# Substitutions in a minibinder against a Chloroflexota nucleotidyltransferase

Our target was a nucleotidyltransferase from a Chloroflexota bacterium.

Target sequence: MVESIDDRLNLARELLQVARDEFAKAEEAKGRAAVIGLRNACGKGWLAALEATNWYFLMQGVSESQLPENDRGRKYFAAQYMDRSMRRAYLEMRETFHIDGYYDASVDFDDMPRHFSELEEYIDAMEESGRNGSG

Starting minibinder, 63 residues: SEPDERGRELIAAAGSLTPKELKELRRFVRDKRRQVRVLAQDGELEPEDEALLEEAQAVVAAA

Computed backbone of the complex, before any changes:
Amino acid sequence: MVESIDDRLNLARELLQVARDEFAKAEEAKGRAAVIGLRNACGKGWLAALEATNWYFLMQGVSESQLPENDRGRKYFAAQYMDRSMRRAYLEMRETFHIDGYYDASVDFDDMPRHFSELEEYIDAMEESGRNGSG
Amino acid sequence: SEPDERGRELIAAAGSLTPKELKELRRFVRDKRRQVRVLAQDGELEPEDEALLEEAQAVVAAA
């Protein structure tokens, strides 16, 4: 349960570690099990991105009850609260982890360490922007 | 951008790509396809981006 603004950012980082751990297990699996594991890892990566993104919105003054609950709402809030580079980073995380990873299972296993590093950078960028901008 | 510049170098070397370079080009195609989707959603997609992706895809297909 997320009980404070700071807890969300911590949860985002914890979910990234879960995603890395699940990916490591998927690398040891074969066939369908490896694909399912990759999808699960990417799902956790997407959840990490979502928590960091919502943390950023809270830092902009969005209330907990006003946080977006679907992709259309998050895209609208990204347009309202993020500059161009942040908005593109958000869309990149969505396309990588949510679409290509979780839904389509079309990400290449060899690319995943780089994708997790990009997600870590995304979380760091949300934190930096949230603390320096309106925070 | 540096990734796009590397992609162009690989395209220019199409007839002589090593297996490692071909793997790099395939990675470039995957990354560029995603970038094109992102740029399209953001309203910032340029013909140059599409052309570069198409060229890279053609080289991979011919390999």

Every structure and binding effect described here was predicted by computation, and none was measured in a laboratory.

Design 1. We began with Leu39Ala, in the binder's second helix, where the leucine rested against target Arg88. By our prediction, the mutant should bind less avidly than the starting design, which remained the incumbent. Alanine only grazed Arg88, and binder Glu44 shifted its packing from that arginine to target Arg84, forming a salt bridge there. A methyl group may have been too small to stand in for leucine's shape.

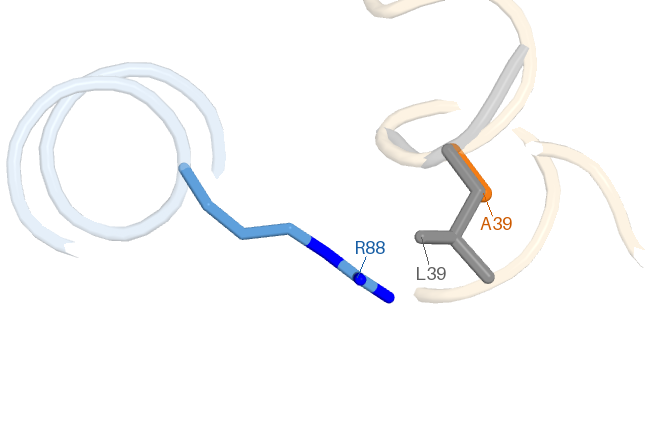
Binder substitution Leu39Ala beside target Arg88, with the old side chain in gray, the new one in orange and the target in blue. These views use one predicted model apiece and draw its polar contacts as dashes; the discussion ignores those that don't recur across predictions.

Design 2. Glu44Ile changed a binder loop residue that lay against target Arg88 and formed a salt bridge with it. Our calculations indicated that the substitution strongly disfavored complex formation relative to the incumbent. No reliable bound arrangement emerged. Isoleucine has no charge to offer an arginine, so the lost carboxylate was a likely cause.

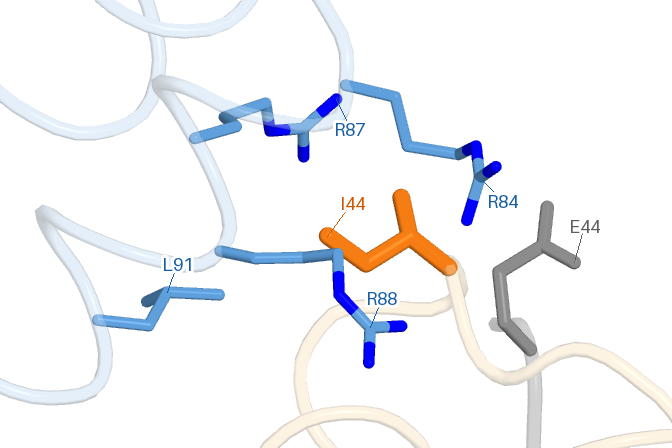
Binder substitution Glu44Ile, with target Arg84, Arg87, Arg88 and Leu91.

Design 3. Back in the second helix, Val38Gln replaced a valine nestled among target Arg88, Leu91, Glu92 and Glu95. When it was introduced, the predicted complex was much weaker than the incumbent's. The binder could not be placed with any certainty. Valine probably suited a snug space lined by the target leucine and the carbon stems of its charged neighbors, where a longer, polar side chain would fit poorly.

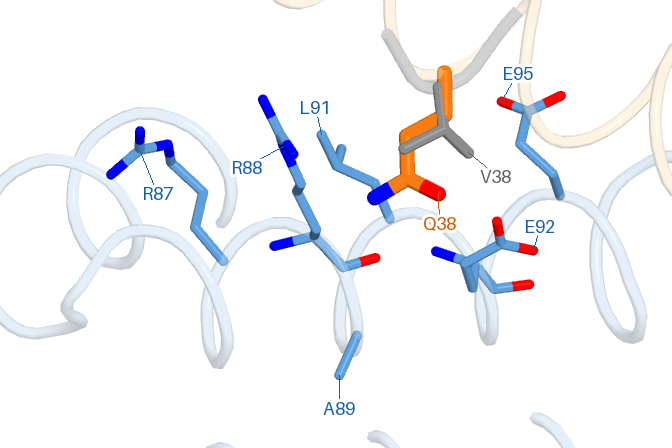
The Val38Gln variant laid onto the earlier design's pose, among target Arg88, Leu91, Glu92 and Glu95.

Design 4. Asp31Gln altered a second-helix aspartate that formed a salt bridge with target Arg114 while sitting near the like charge of target Asp111. Binding was computed for this substitution, which hurt it badly compared with the incumbent. There was no trustworthy complex to inspect. Glutamine is both longer than aspartate and uncharged, and either difference might have outweighed any relief from repulsion.

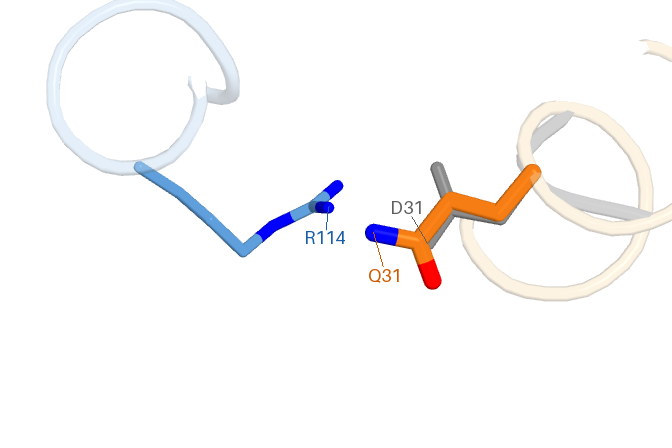
The Asp31Gln variant superimposed on the earlier design's pose, beside target Arg114.

Design 5. Glu44Tyr put an aromatic ring in place of the loop glutamate that paired with target Arg88. Our model estimated that it sharply diminished binding relative to the incumbent. The variant found no convincing position on the target. Tyrosine can stack against arginine, but that possibility apparently did not make up for the missing negative charge.

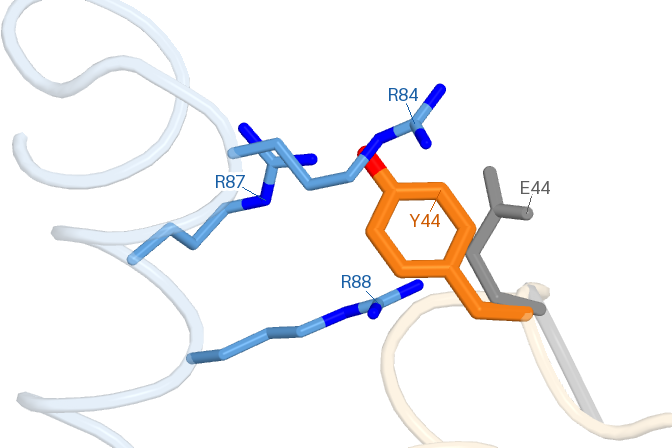
The Glu44Tyr variant laid onto the earlier design's pose, with target Arg84, Arg87 and Arg88.

Design 6. Arg30Asn shortened a second-helix residue that leaned on target Asp108 and made salt bridges with both it and target Asp111. The mutant was expected to bind about as well as the incumbent, which we kept. Asparagine made no lasting contact with the target, while binder Arg27 settled against target Asp111 and binder Glu44 paired with target Arg84. Either the original salt bridges contributed little, or these adjustments offset their loss.

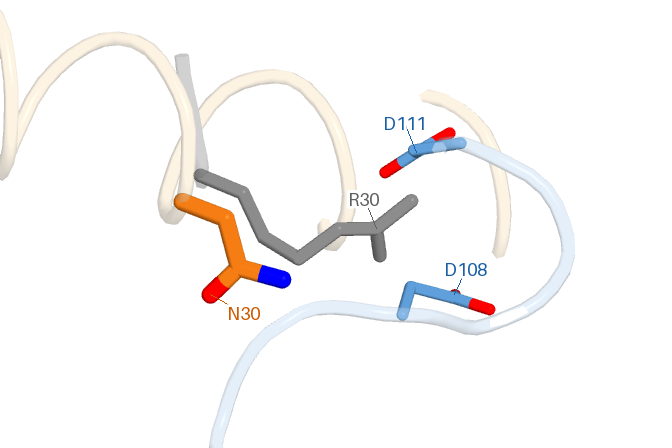
Binder substitution Arg30Asn, with target Asp108 and Asp111.

Design 7. Arg34Thr came a helical turn farther along, where the arginine lay across target Glu95 and Thr96, hydrogen-bonded to that threonine and formed a salt bridge with target Asp100. Our calculations indicated that the substitution heavily disfavored complex formation compared with the incumbent. They gave no dependable bound structure. Threonine presumably lacked the reach and positive charge needed to engage this acidic patch.

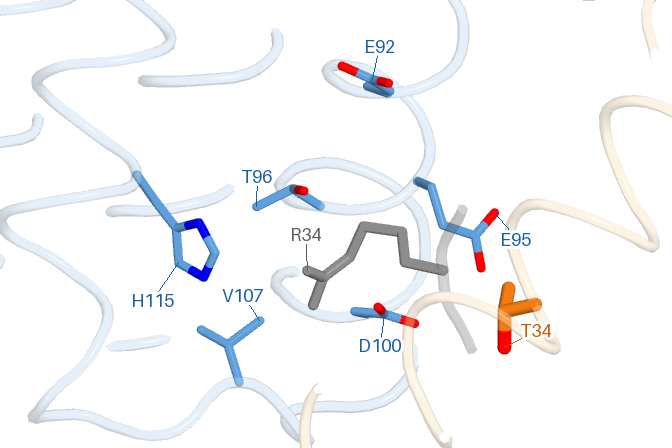
Binder substitution Arg34Thr, with target Glu92, Glu95, Thr96 and Asp100.

Design 8. Asp42Thr, near the end of the second helix, replaced an aspartate that made salt bridges with target Arg87 and Arg88. With this substitution the modelled complex was tighter, and the variant became the incumbent. Threonine only brushed target Arg87, Arg88 and Leu91. Binder Glu44 gained packing and a salt bridge with target Arg84, while binder Leu39 lost its packing against target Arg88. The threonine's own contacts did not explain the gain. Perhaps removing a nearby negative charge let Glu44 sit more favorably among the target's arginines.

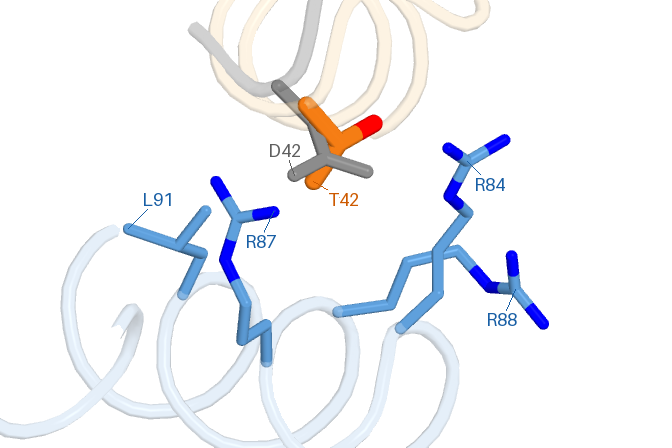
Binder substitution Asp42Thr, with target Arg84, Arg87, Arg88 and Leu91.

Design 9. With Thr42 carried forward, Arg30Tyr replaced the arginine that paired with target Asp108 and Asp111. Binding was evaluated for the substitution, which was predicted to help, and this design became the incumbent. Tyrosine hydrogen-bonded to target Thr96 and Asp100 and lay against target Asp100 and His115. Binder Arg34 traded its salt bridge with target Asp100 for one with Glu118, and its packing against target Thr96 for Glu92. Binder Asp31 now sat near target Glu118 instead of Asp111. Since asparagine at position 30 had made little difference, the benefit probably came from what the ring and hydroxyl added, more than from removing arginine.

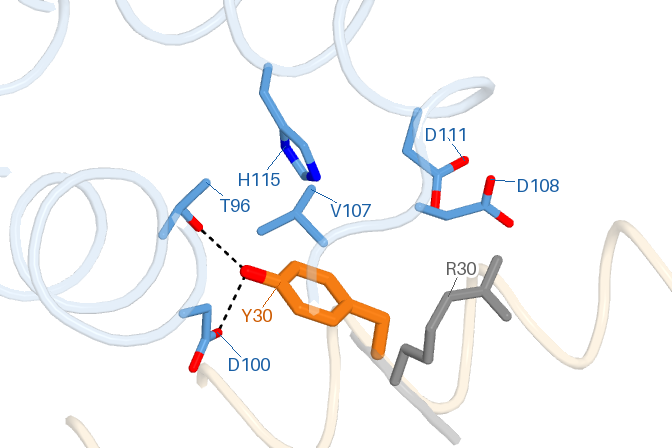
Binder substitution Arg30Tyr, with target Thr96, Asp100, Asp108, Asp111 and His115.

Design 10. Glu44Tyr was next made in the binder carrying Tyr30 and Thr42, where the glutamate rested on target Arg84 and formed salt bridges with target Arg84 and Arg88. Our model estimated that it greatly diminished binding against this incumbent. Once again, no bound arrangement could be trusted. Seeing the same result in both backgrounds strengthened the inference that this basic patch favored an acidic partner in the loop.

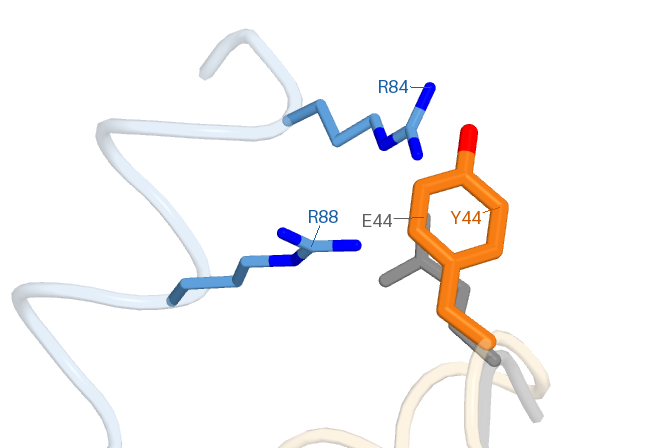
The Glu44Tyr variant overlaid on the earlier design's pose, with target Arg84 and Arg88.

Design 11. Lys23Ile changed a lysine early in the second helix that formed a salt bridge with target Asp110. The mutant was predicted to bind much as the incumbent did, and it was not carried forward. Isoleucine had no persistent target partner. The salt bridge was probably worth little, as is common when water competes for charged groups at the edge of an interface.

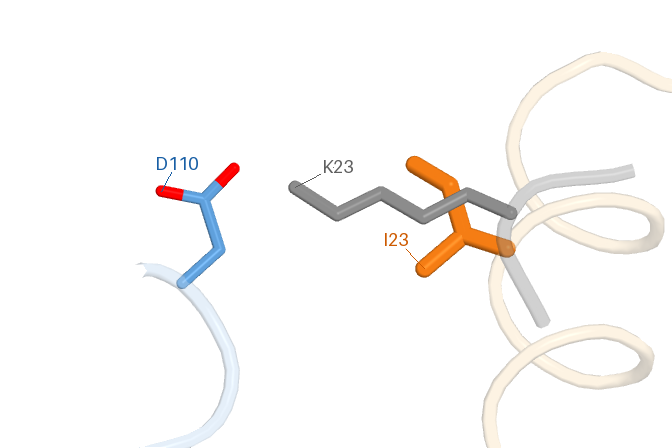
Binder substitution Lys23Ile, with target Asp110.

Design 12. Asp31Glu added a methylene to the binder aspartate that paired with target Arg114 and lay near target Glu118. Our calculations indicated that it strongly disfavored complex formation relative to the incumbent. Glutamate kept both the salt bridge and the like-charged neighbor, so the contacts did not explain the drop. Taken with the glutamine result, it suggested that a longer side chain was poorly tolerated here, whether charged or not.

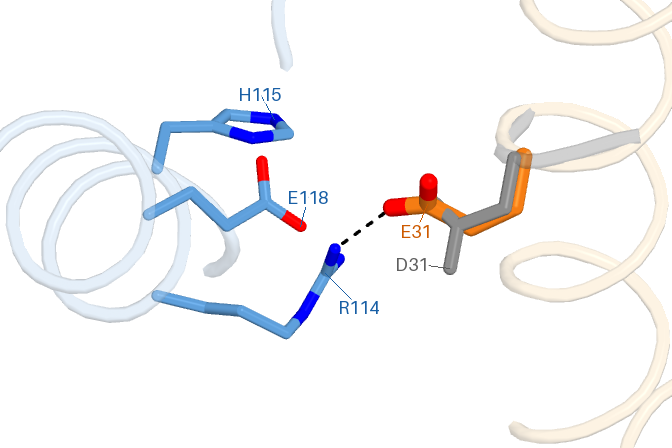
Binder substitution Asp31Glu, with target Arg114, His115 and Glu118.

Design 13. Arg34Asn replaced an arginine that now lay along target Glu92 and Glu95, hydrogen-bonded to target Thr96 and paired with target Glu118, close to the like charge of target Arg114. When it was introduced, the computed complex was far weaker than the incumbent's. The binder's placement became uncertain. Asparagine can make hydrogen bonds, but like threonine it is short and neutral, and it probably could not span these acidic residues.

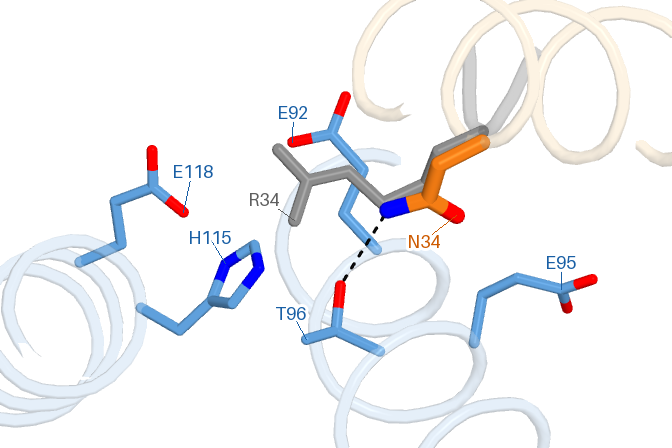
Binder substitution Arg34Asn, with target Glu92, Glu95, Thr96, His115 and Glu118.

Design 14. Leu39His changed the leucine that, in this incumbent, again rested on target Arg88. Binding was modelled for the substitution, which neither helped nor hurt appreciably, so leucine stayed. Histidine made only glancing contact with Arg88. Binder Lys23 gained packing against target Asp110, and binder Thr42 lost the packing it had by then acquired against target Arg87. Close contact between position 39 and the target therefore seemed dispensable.

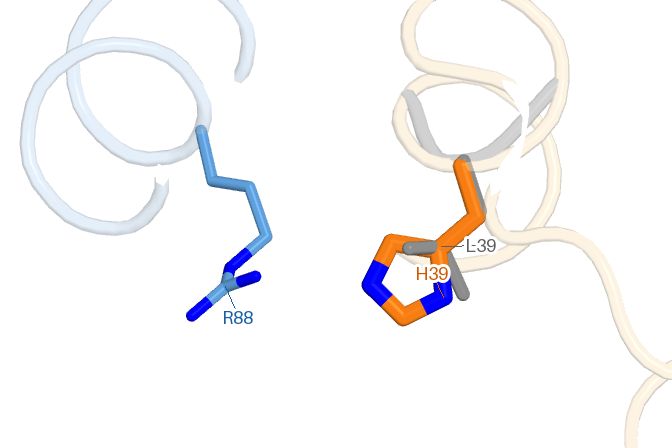
Binder substitution Leu39His, with target Arg88.

Design 15. Leu39Phe put a larger hydrophobic side chain in place of the same leucine beside target Arg88. Our model estimated that binding was essentially unchanged, and the incumbent stood. Phenylalanine lay against that arginine as leucine had. The position apparently had room for a ring but gained nothing from the extra surface.

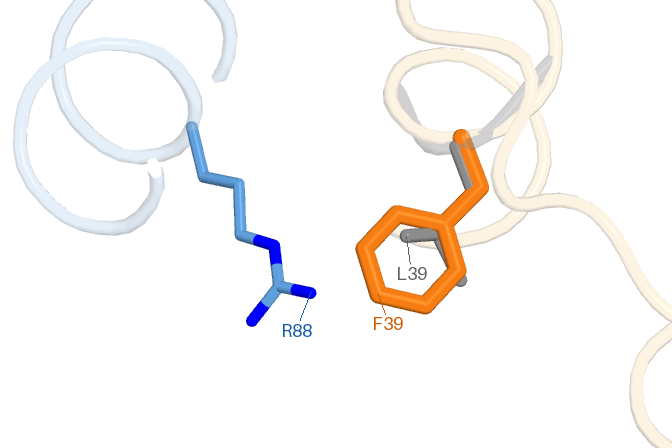
Binder substitution Leu39Phe, with target Arg88.

Design 16. Arg34Leu exchanged the arginine contacting target Glu92, Glu95, Thr96 and Glu118 for a hydrocarbon side chain. By our prediction, the mutant should bind far less avidly than the incumbent. No credible docked structure was obtained. Leucine might mimic part of arginine's carbon stem, but its side chain supplies neither charge nor hydrogen bonds. Together, the replacements here pointed to a need for both length and a positive tip.

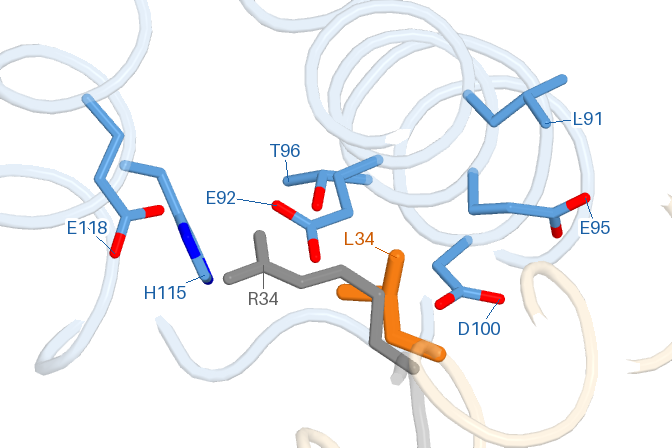
Binder substitution Arg34Leu, with target Glu92, Glu95, Thr96, Asp100 and Glu118.

Design 17. Leu39Ile swapped the leucine touching target Arg88 for its isomer. Our calculations indicated that this disfavored complex formation compared with the incumbent. Isoleucine still met Arg88, while binder Thr42 lost its packing against target Arg87. Histidine had produced that same loss without penalty, so the contacts did not account for the result. Isoleucine branches next to the backbone, unlike leucine, histidine and phenylalanine, and that shape may have sat less comfortably in the helix.

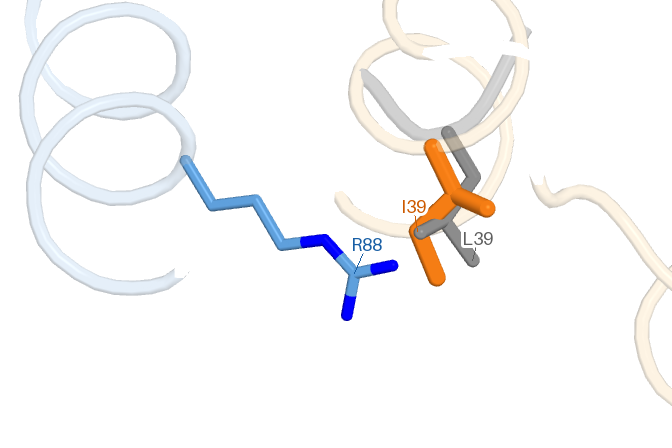
Binder substitution Leu39Ile, with target Arg88.

Design 18. Asp31Ser placed a small, neutral residue where aspartate paired with target Arg114 near target Glu118. When it was introduced, the predicted complex was weaker than the incumbent's. Serine scarcely reached Arg114, and the salt bridge was gone. The penalty was milder than those for glutamine and glutamate, suggesting that charge mattered here but excess length mattered more.

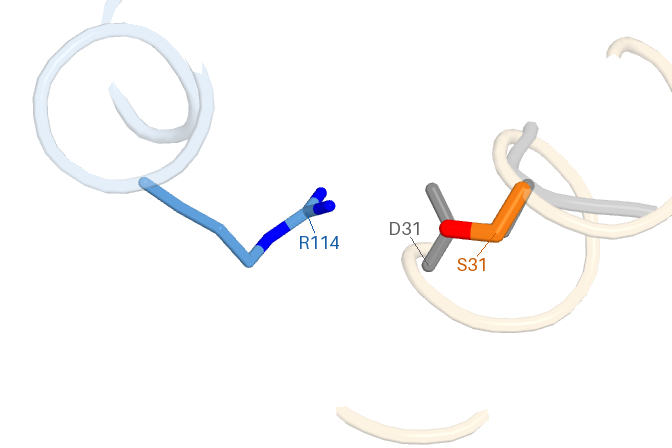
Binder substitution Asp31Ser, with target Arg114.

The best binder overall was design 9, which carried Asp42Thr and Arg30Tyr. It was predicted to bind far better than the starting design, and its interface was modelled with confidence.

Final sequence: SEPDERGRELIAAAGSLTPKELKELRRFVYDKRRQVRVLAQTGELEPEDEALLEEAQAVVAAA

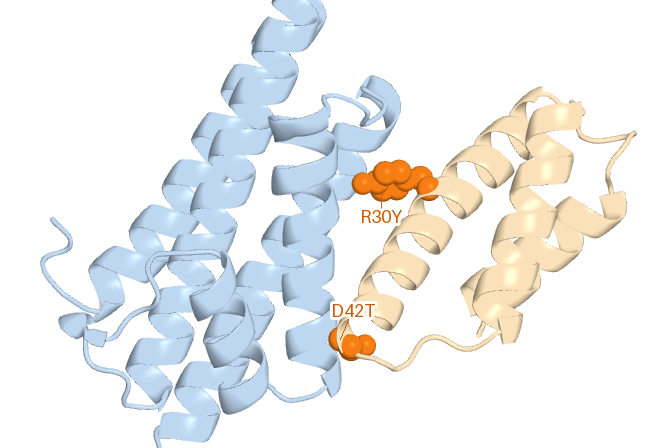
The whole final complex, with the target in pale blue, the binder in pale orange and the side chains introduced by Arg30Tyr and Asp42Thr as orange spheres.

So what did this target want from a binder? The predictions favored an interface carried by the second helix and the loop after it, with binder positions 31, 34, 38 and 44 the most sensitive of those tested. They preferred a short acid, Asp31, opposite target Arg114, and a long, positive Arg34 reaching among target Glu92, Glu95, Thr96 and Glu118. They also favored a compact, hydrophobic Val38 against target Leu91, and an acidic Glu44 facing target Arg84 and Arg88.

The predicted gains came from tyrosine at binder position 30, engaging target Thr96, Asp100 and His115, and from neutral threonine at position 42. Each replaced a residue that made salt bridges, so a charge pair in a model was not in itself a reason to keep a side chain. Binder position 23 tolerated isoleucine, and position 39 accepted leucine, histidine or phenylalanine. Binder Arg27, Arg37 and Gln41 also touched the target, but were never varied.

The predictions argued against lengthening or neutralizing binder Asp31, putting shorter, uncharged residues at 34, placing a longer polar side chain at 38, using alanine or isoleucine at 39, and trading the acid at 44 for a hydrophobic or aromatic group.